The target is ComG, a bacterial competence protein, or possibly one domain of it. The site is a largely acidic patch of loops, with a tryptophan and a few other hydrophobic residues among the charges. The binder is an antibody Fv, numbered sequentially along each chain.

Target sequence: MWLSIFIKNERGAILPLTLLTFLVLGGYFSYQLFHYERERLFYEQQLQLLELENALQLAVLDILASEGDETEDKHYPMGTVSIVQQAKEDKSVYELVATLKNGATRKARLAVNADWEMVSYEEGL

Starting heavy and light chains: VH: EVQLVESGGGLVQPGGSLRLSCAASGFTDSKLNVHWVRQAPGKGLEWVASISTSRDKIYYADSVKGRFTISADTSKNTAYLQMNSLRAEDTAVYYCARVNVNKPPGALFYWGQGTLVTVSS VL: DIQMTQSPSSLSASVGDRVTITCRASQSVNNYFAWYQQKPGKAPKLLIYSVSNLYSGVPSRFSGSRSGTDFTLTISSLQPEDFATYYCQQQNKGSRLTFGQGTKVEIK

The two are predicted to dock like this:
Amino acid sequence: MWLSIFIKNERGAILPLTLLTFLVLGGYFSYQLFHYERERLFYEQQLQLLELENALQLAVLDILASEGDETEDKHYPMGTVSIVQQAKEDKSVYELVATLKNGATRKARLAVNADWEMVSYEEGL
Amino acid sequence: EVQLVESGGGLVQPGGSLRLSCAASGFTDSKLNVHWVRQAPGKGLEWVASISTSRDKIYYADSVKGRFTISADTSKNTAYLQMNSLRAEDTAVYYCARVNVNKPPGALFYWGQGTLVTVSS
Amino acid sequence: DIQMTQSPSSLSASVGDRVTITCRASQSVNNYFAWYQQKPGKAPKLLIYSVSNLYSGVPSRFSGSRSGTDFTLTISSLQPEDFATYYCQQQNKGSRLTFGQGTKVEIK
């Protein structure tokens, strides 16, 4: 009596429990992989932004140190920065576009005074 | 009422020395970005030297490098041009001129009336 | 070094004439460029800065322009007070300045 009940319940319960366990583990793995991919993509976007910001800052420093002597595009290890001087009325304005090797870009605008001091700086347009 | 006043010009023999002063008044800032520009009699303008106290930068024309020294005293709003080993070709009216810090680089907005330096034996 | 070649060295004109003065840079240059007027016995006076910007108090008959390495000062209708010597000036390397030779504008 007891042994036959145990044999029937174990055959009937093992397959559904195995399937449920497999679905839970599969769901858990899928969630962990999705979370890992989201985190990796976010981290890569932050690094890309940091590289763009660094390239722009290098270009700003080069403009200020050269006192506007060099207006040619700058080539840095992370990418290039194109520099265009704008003919504005009362300000010396530079339009900067940083471009990474993967094609990501970031724009900035630098204004300087007669002492080669930064009057304004705007980034991310 | 912005003014620049040069002083210290005069007659000196070749090899002699003079010190020019450029006193500024009516400016609202304590920074000095001053240029010395000279004009030989009947000739054009020639840039001589510049100083920017905010950037600690000094520049000289090749014709005066090693003989002239530019300096500034921001507490007195005064720039100086020490001229040593003077030559006959240094004979000119010396102007001091100043940029406008609220404007783009590359232009001299304010000029003094000049001081005459004559180098003659 | 950048050299500025100013032309003509002198000109004669009548009141009401259109006058054009040119400065040519020896190589590619930035926009830190100015025009000055100087009358005999006086200090130079700024007319135009940053190629085309008119300084405060300068009459609108003065204008500046650029085409490549050529910079141009134009007086649209010459007045009696405009007879003077005109100088161009470019910022050279490291905030060093270079003046043109000057153009004397005389009464015809």
């Amino acid at each position: 009596m007891w042994l036959s009940i145990f044999i029937k319940n174990e055959r009937g319960a093992i397959l559904p429990l195995t399937l449920l366990t497999f679905l839970v583990l599969g769901g858990y793995f899928s969630y962990q992989l999705f979370h890992y991919e989201r985190e990796r993509l976010f981290y890569e976007q932050q690094l890309q932004l940091l590289e763009l910001e660094n390239a722009l800052q290098l270009a700003v420093l080069d403009i200020l140190a050269s006192e506007g002597d060099e207006t040619e595009d700058k080539h840095y290890p992370m990418g290039t920065v194109s520099i265009v001087q704008q003919a504005k009325e009362d300000k010396s304005v530079y339009e900067l576009v940083a471009t990474l090797k993967n094609g990501a870009t970031r724009k900035a605008r630098l204004a300087v005074n007669a002492d080669w001091e930064m009057v304004s700086y705007e980034e991310g347009l | 009422e912005v003014q620049l006043v040069e002083s210290g010009g005069g007659l000196v023999q070749p090899g002699g020395s003079l010190r020019l002063s450029c006193a500024a008044s009516g400016f609202t800032d304590s920074k000095l970005n001053v240029h010395w520009v000279r004009q030989a009699p009947g000739k054009g303008l020639e840039w001589v030297a510049s100083i920017s106290t905010s950037r600690d930068k000094i520049y000289y024309a090749d014709s005066v490098k090693g003989r002239f020294t530019i300096s500034a005293d921001t507490s007195k709003n005064t720039a100086y041009l020490q001229m040593n080993s003077l030559r006959a070709e240094d004979t000119a009216v010396y102007y001091c001129a100043r940029v406008n810090v609220n404007k783009p680089p590359g232009a001299l907005f304010y000029w003094g009336q000049g001081t005459l330096v004559t180098v003659s034996s | 070094d950048i050299q500025m070649t100013q032309s003509p060295s002198s000109l004669s004109a009548s009141v009401g004439d259109r006058v054009t003065i040119t400065c040519r840079a020896s190589q590619s240059v930035n926009n830190y460029f100015a025009w000055y007027q100087q009358k005999p016995g006086k200090a130079p006076k700024l007319l135009i800065y940053s190629v085309s910007n008119l300084y405060s108090g300068v009459p609108s008959r003065f204008s500046g322009s650029r085409s490549g390495t050529d910079f141009t000062l134009t007086i649209s209708s010459l007045q009696p007070e405009d007879f003077a010597t005109y100088y161009c000036q470019q910022q050279n390397k490291g905030s060093r300045l270079t003046f043109g030779q000057g153009t004397k504008v005389e009464i015809k």

All structures and binding effects here are model predictions, and experiments might disagree with them. Each variant is built on the best design so far, called the template, and compared with it.

## Variant 1: Heavy 100, light 94

Two changes come together: heavy asparagine 100 to leucine and light glycine 94 to proline. The original residues only graze target Ala114 and Glu67, respectively.

The variant is far less likely to bind, by the model, which finds no convincing placement for it. Such faint contacts do not explain the loss, though proline may forbid a loop shape that glycine allows.

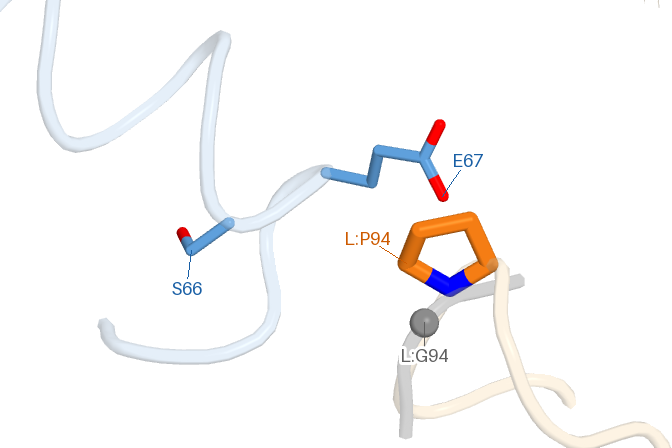
Light glycine 94 to proline, overlaid on the template's pose near target Ser66 and Glu67, with the old residue gray, the new orange and the target blue. Throughout, dashed lines are the polar contacts of just the one model drawn; a bond that most other predictions lack is treated as absent in the text.

## Variant 2: Heavy 101, light 33

This variant changes heavy valine 101 to tyrosine and light phenylalanine 33 to leucine. The valine brushes target Asn113, Ala114 and Asp115, while the phenylalanine makes no lasting contact.

Predicted affinity is about the same, so the template stays. Tyr101 rests against target Asp115, which also gains hydrogen bonds from heavy Ser52 and Ser54. Extra contacts need not make a better design.

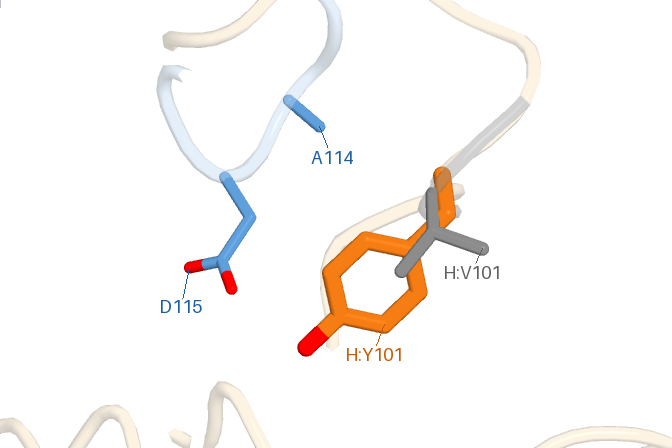
Heavy valine 101 to tyrosine, beside target Ala114 and Asp115.

## Variant 3: Heavy 104, light 30

The changes are heavy proline 104 to lysine and light asparagine 30 to tyrosine. The proline lies against target Asp90 and Lys91, and the asparagine skims Gly68 and Gln85.

Predicted affinity is far lower, with no reliable bound structure. Losing proline may loosen the heavy chain's third binding loop, although the tyrosine could also be responsible.

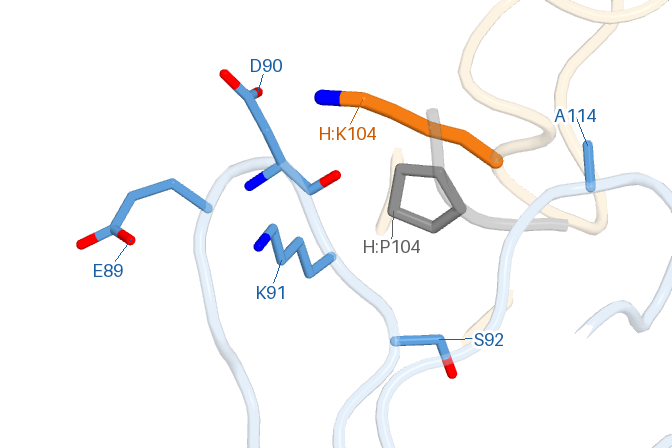
Heavy proline 104 to lysine, overlaid on the template's pose near target Asp90, Lys91 and Ser92.

## Variant 4: Heavy 103, light 95

Here the changes are heavy lysine 103 to tyrosine and light serine 95 to leucine. The lysine forms a salt bridge with target Asp90 and a backbone hydrogen bond with Ala114. The serine hydrogen-bonds to target Glu67.

By the model, this variant is less likely to bind. Tyr103 keeps the backbone bond but loses the salt bridge, and Leu95 hardly reaches Glu67. Removing polar partners from two acidic residues is a plausible cost.

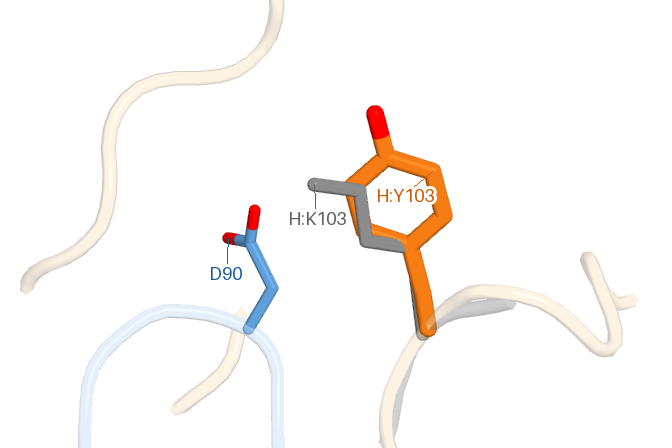
Heavy lysine 103 to tyrosine, near target Asp90.

## Variant 5: Heavy 59, light 52

This variant changes heavy tyrosine 59 to arginine and light serine 52 to aspartate. The tyrosine hydrogen-bonds to target Glu67, while the serine has no consistent partner on the target.

Predicted affinity is higher, and both changes enter the template. Arg59 forms a salt bridge with Glu67, and Asp52 forms one with target Lys91. Elsewhere, heavy Pro105 gains contact with target Val112, and the light Gly94 backbone bonds to target Asp69. Pairing opposite charges probably helps, but neither change is tested alone.

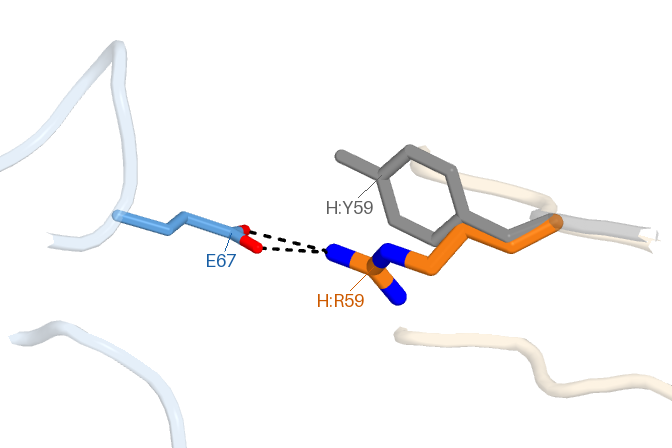
Heavy tyrosine 59 to arginine, beside target Glu67.

## Variant 6: Heavy 33, 54 and 105

All three changes are in the heavy chain: asparagine 33 to histidine, serine 54 to tyrosine and proline 105 to leucine. Asn33 and Ser54 hydrogen-bond to target Asp115. Pro105 nestles against target Val112, Asn113, Ala114 and Trp116.

The model rates binding far less likely and settles on no clear pose. Larger side chains may crowd this closely fitted region.

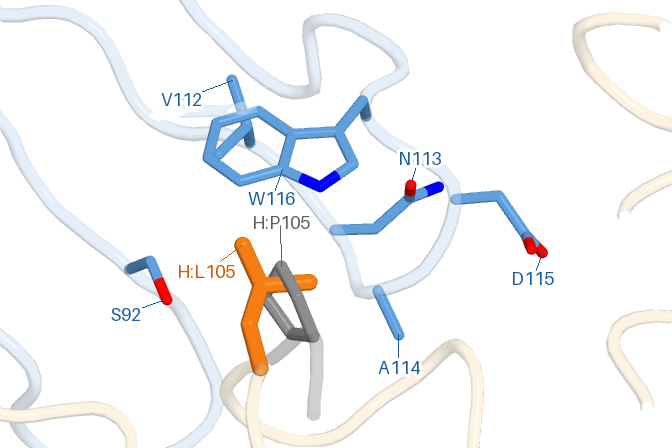
Heavy proline 105 to leucine, among target Val112, Asn113, Ala114 and Trp116.

## Variant 7: Heavy 100 and 101

Two heavy-chain neighbors change, asparagine 100 to aspartate and valine 101 to tyrosine. Asn100 grazes target Ala114, and the Val101 backbone hydrogen-bonds to target Asn113.

Predicted affinity is essentially unchanged, and neither change is kept. Asp100 remains peripheral, while Tyr101 gives up the backbone bond and leans on target Asp115, perhaps an even trade.

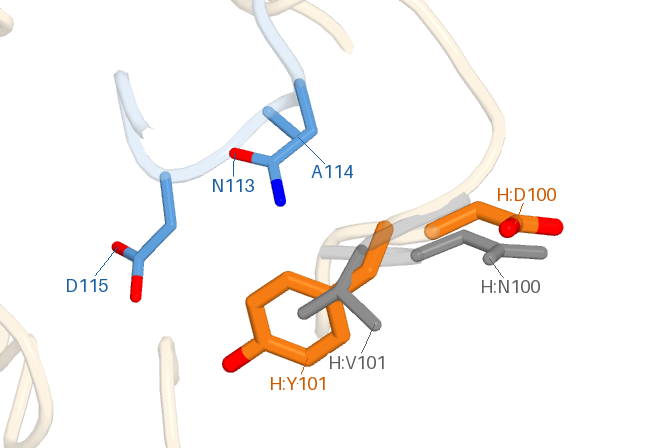
Heavy asparagine 100 to aspartate and valine 101 to tyrosine, near target Asn113, Ala114 and Asp115.

## Variant 8: Heavy 54, light 50

The changes are heavy serine 54 to alanine and light serine 50 to arginine. Ser54 hydrogen-bonds to target Asp115, and Ser50 just reaches target Lys91.

Predicted affinity is lower. Arg50 contacts target Ala87 and bonds to the backbone of Glu89 and Lys91. However, Ala54 touches Asp115 without a hydrogen bond, and heavy Pro105 loses target Val112. Those losses may outweigh the gains.

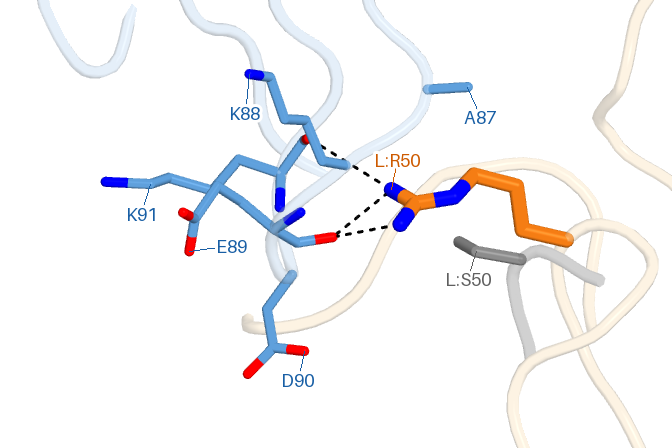
Light serine 50 to arginine, along the target loop from Ala87 to Lys91.

## Variant 9: Heavy 101 and 103, light 95

This variant combines heavy valine 101 to tyrosine, heavy lysine 103 to tyrosine and light serine 95 to glycine. In the template, the heavy residues bond through their backbones to target Asn113 and Ala114, and the serine bonds to target Glu67.

Binding is less likely, by the model. Tyr103 keeps its backbone bond and Tyr101 meets target Asp115, but the bonds to Asn113 and Glu67 disappear, which may explain the decline.

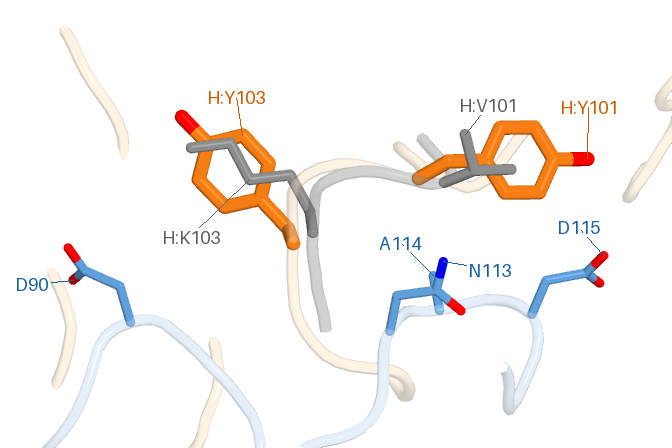
Heavy valine 101 and lysine 103, each changed to tyrosine, with target Asp90, Asn113, Ala114 and Asp115.

## Variant 10: Heavy 105, light 50

Next come heavy proline 105 to isoleucine and light serine 50 to threonine. The proline sits against target Val112, Asn113, Ala114 and Trp116, while the serine brushes Lys91.

Predicted affinity is far lower, and no dependable pose emerges. Both variants replacing Pro105 fare badly, suggesting that its compact ring matters more than hydrophobicity alone, though each carries other changes.

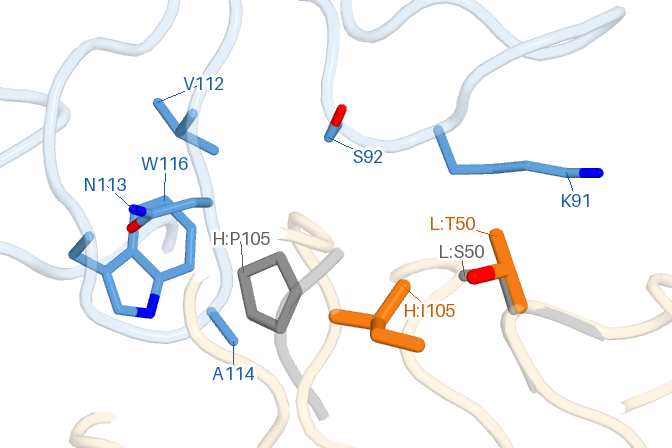
Heavy proline 105 to isoleucine and light serine 50 to threonine, overlaid on the template's pose near target Lys91, Val112 and Trp116.

## Variant 11: Heavy 59 and 103, light 53

The changes are heavy arginine 59 to aspartate, heavy lysine 103 to tyrosine and light asparagine 53 to arginine. Arg59 has a salt bridge with target Glu67, Lys103 a backbone bond with Ala114, and Asn53 only glancing contact with Lys91.

The variant is more likely to bind, by the model, and becomes the template. Arg53 forms a salt bridge with target Asp90 and bonds to the Glu89 backbone. Light Asn31 and Tyr32 gain bonds to the backbone of target Lys91 and Ser92. Tyr103 keeps its backbone bond, while Asp59 and light Ser95 lose their links to Glu67. A better grip on the Asp90 loop plausibly outweighs those losses, though no single change can take the credit.

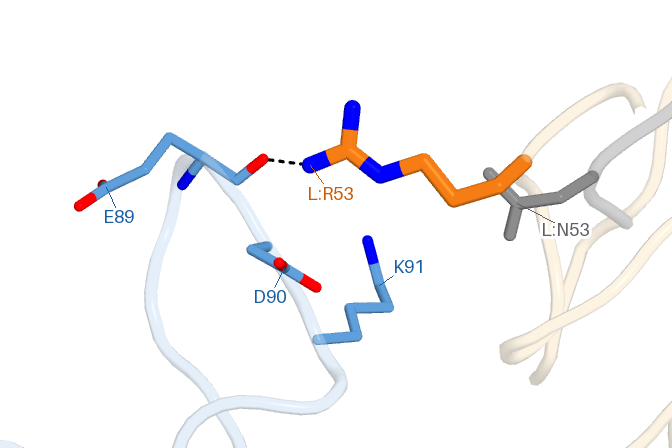
Light asparagine 53 to arginine, beside target Glu89, Asp90 and Lys91.

## Variant 12: Heavy 59, 100 and 101

This variant changes heavy aspartate 59 to arginine, asparagine 100 to aspartate and valine 101 to tyrosine. Asp59 has no stable target contact, Asn100 skims target Ala114, and the Val101 backbone bonds to Asn113.

Predicted affinity comes out lower. Arg59 regains its salt bridge with target Glu67, and Tyr101 keeps the backbone bond while touching Asp115, but light Tyr32 loses its bond to target Ser92. Asp100 stays marginal. These contacts do not clearly explain the result.

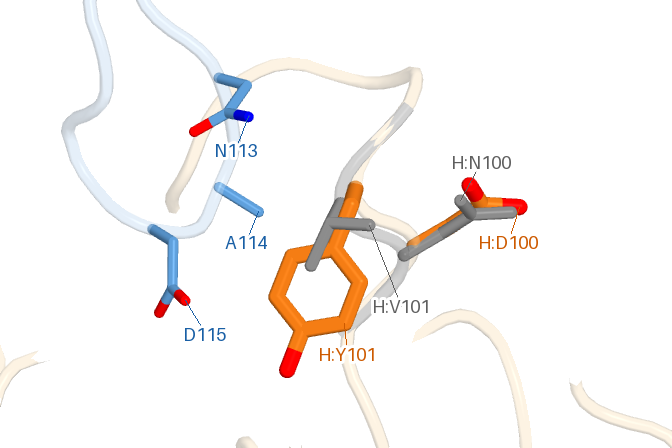
Heavy asparagine 100 to aspartate and valine 101 to tyrosine, beside target Asn113, Ala114 and Asp115.

## Variant 13: Heavy 55, light 94 and 95

Heavy arginine 55 to phenylalanine comes with light glycine 94 to leucine and serine 95 to leucine. Arg55 forms a salt bridge with target Glu67, lies against Trp116 and bonds to the Leu64 backbone. The Gly94 backbone bonds to target Asp69, and Ser95 grazes Glu67.

The model finds binding far less likely and cannot place the antibody with confidence. Three hydrophobic replacements probably suit this acidic corner poorly, and phenylalanine cannot reproduce arginine's polar contacts.

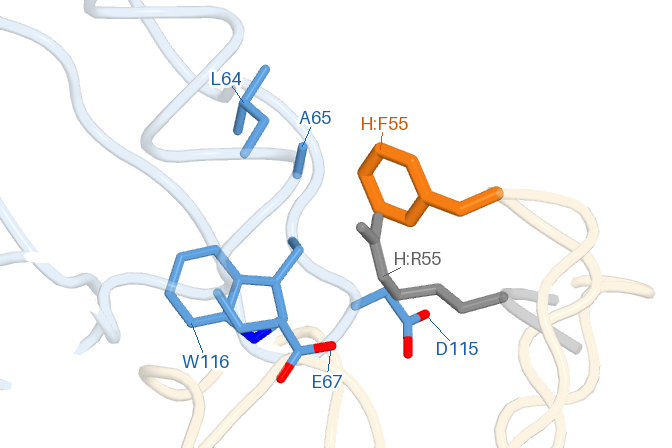
Heavy arginine 55 to phenylalanine, near target Leu64, Glu67 and Trp116.

## Variant 14: Heavy 104, light 53 and 92

The changes are heavy proline 104 to glycine, light arginine 53 to isoleucine and light asparagine 92 to aspartate. Pro104 now rests on target Ser92, Arg53 holds Glu89 and Asp90, and the asparagine brushes Asp69.

Predicted affinity is far lower. Gly104 gains a backbone bond with Asp90, but Ile53 loses the salt bridge and light Asp92 makes no lasting contact. Hydrogen bonds to target Lys91, Ser92 and Asn113 also vanish. Lost charge pairing and a floppier heavy loop may both contribute.

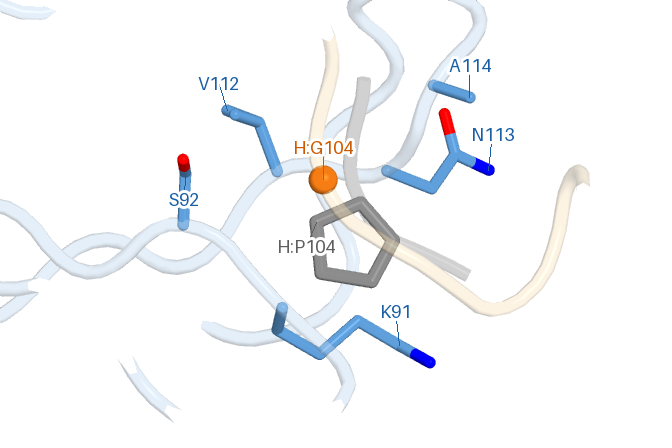
Heavy proline 104 to glycine, near target Lys91, Ser92 and Asn113.

## Variant 15: Heavy 101, light 95

This variant changes heavy valine 101 to tyrosine and light serine 95 to glycine. The valine's backbone bonds to target Asn113, while the serine only skims Glu67.

It is far less likely to bind, by the model, and has no trustworthy pose. The old contacts do not explain so large a drop, especially as Tyr101 appears in two neutral variants on earlier templates.

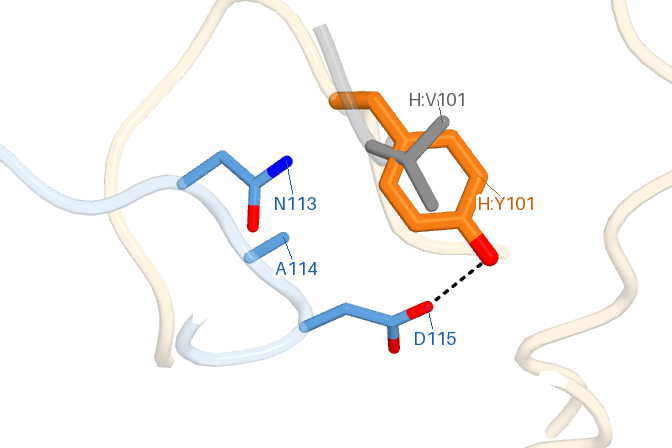
Heavy valine 101 to tyrosine, near target Asn113, Ala114 and Asp115.

## What ComG wants from a binder

The best design is variant 11, with far higher predicted affinity than the start and a moderately confident modelled interface. It carries heavy Asp59 and Tyr103, and light Asp52 and Arg53.

Final heavy and light chains: VH: EVQLVESGGGLVQPGGSLRLSCAASGFTDSKLNVHWVRQAPGKGLEWVASISTSRDKIDYADSVKGRFTISADTSKNTAYLQMNSLRAEDTAVYYCARVNVNYPPGALFYWGQGTLVTVSS VL: DIQMTQSPSSLSASVGDRVTITCRASQSVNNYFAWYQQKPGKAPKLLIYSVDRLYSGVPSRFSGSRSGTDFTLTISSLQPEDFATYYCQQQNKGSRLTFGQGTKVEIK

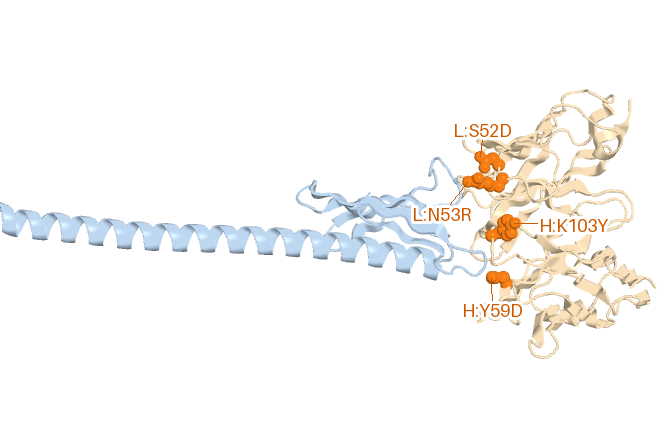
The final complex, with the target pale blue, the binder pale orange and side chains that differ from the start as orange spheres.

The predictions favor matching charges along the target's Glu89 to Ser92 loop: a positive side chain at light 53 for Asp90 and a negative one at light 52 for Lys91. Light Asn31 and Tyr32 support them with hydrogen bonds, and the tyrosine also lies against target Tyr94 and Trp116.

On the heavy chain, they favor keeping positive Arg55 and Lys57 by target Glu67, and Lys31 by Glu117. Small polar residues at 33 and 54 suit target Asp115, while prolines at 104 and 105 fit against Ser92 and the Val112 to Trp116 stretch. Heavy 103 bonds through its backbone, and heavy 59 need not form a salt bridge.

The predictions argue against replacing those prolines or putting hydrophobic side chains in place of the polar partners of the target's acidic residues. Tyrosine at heavy 101 brings no predicted gain. Because every variant combines changes, these preferences for individual positions remain inferences.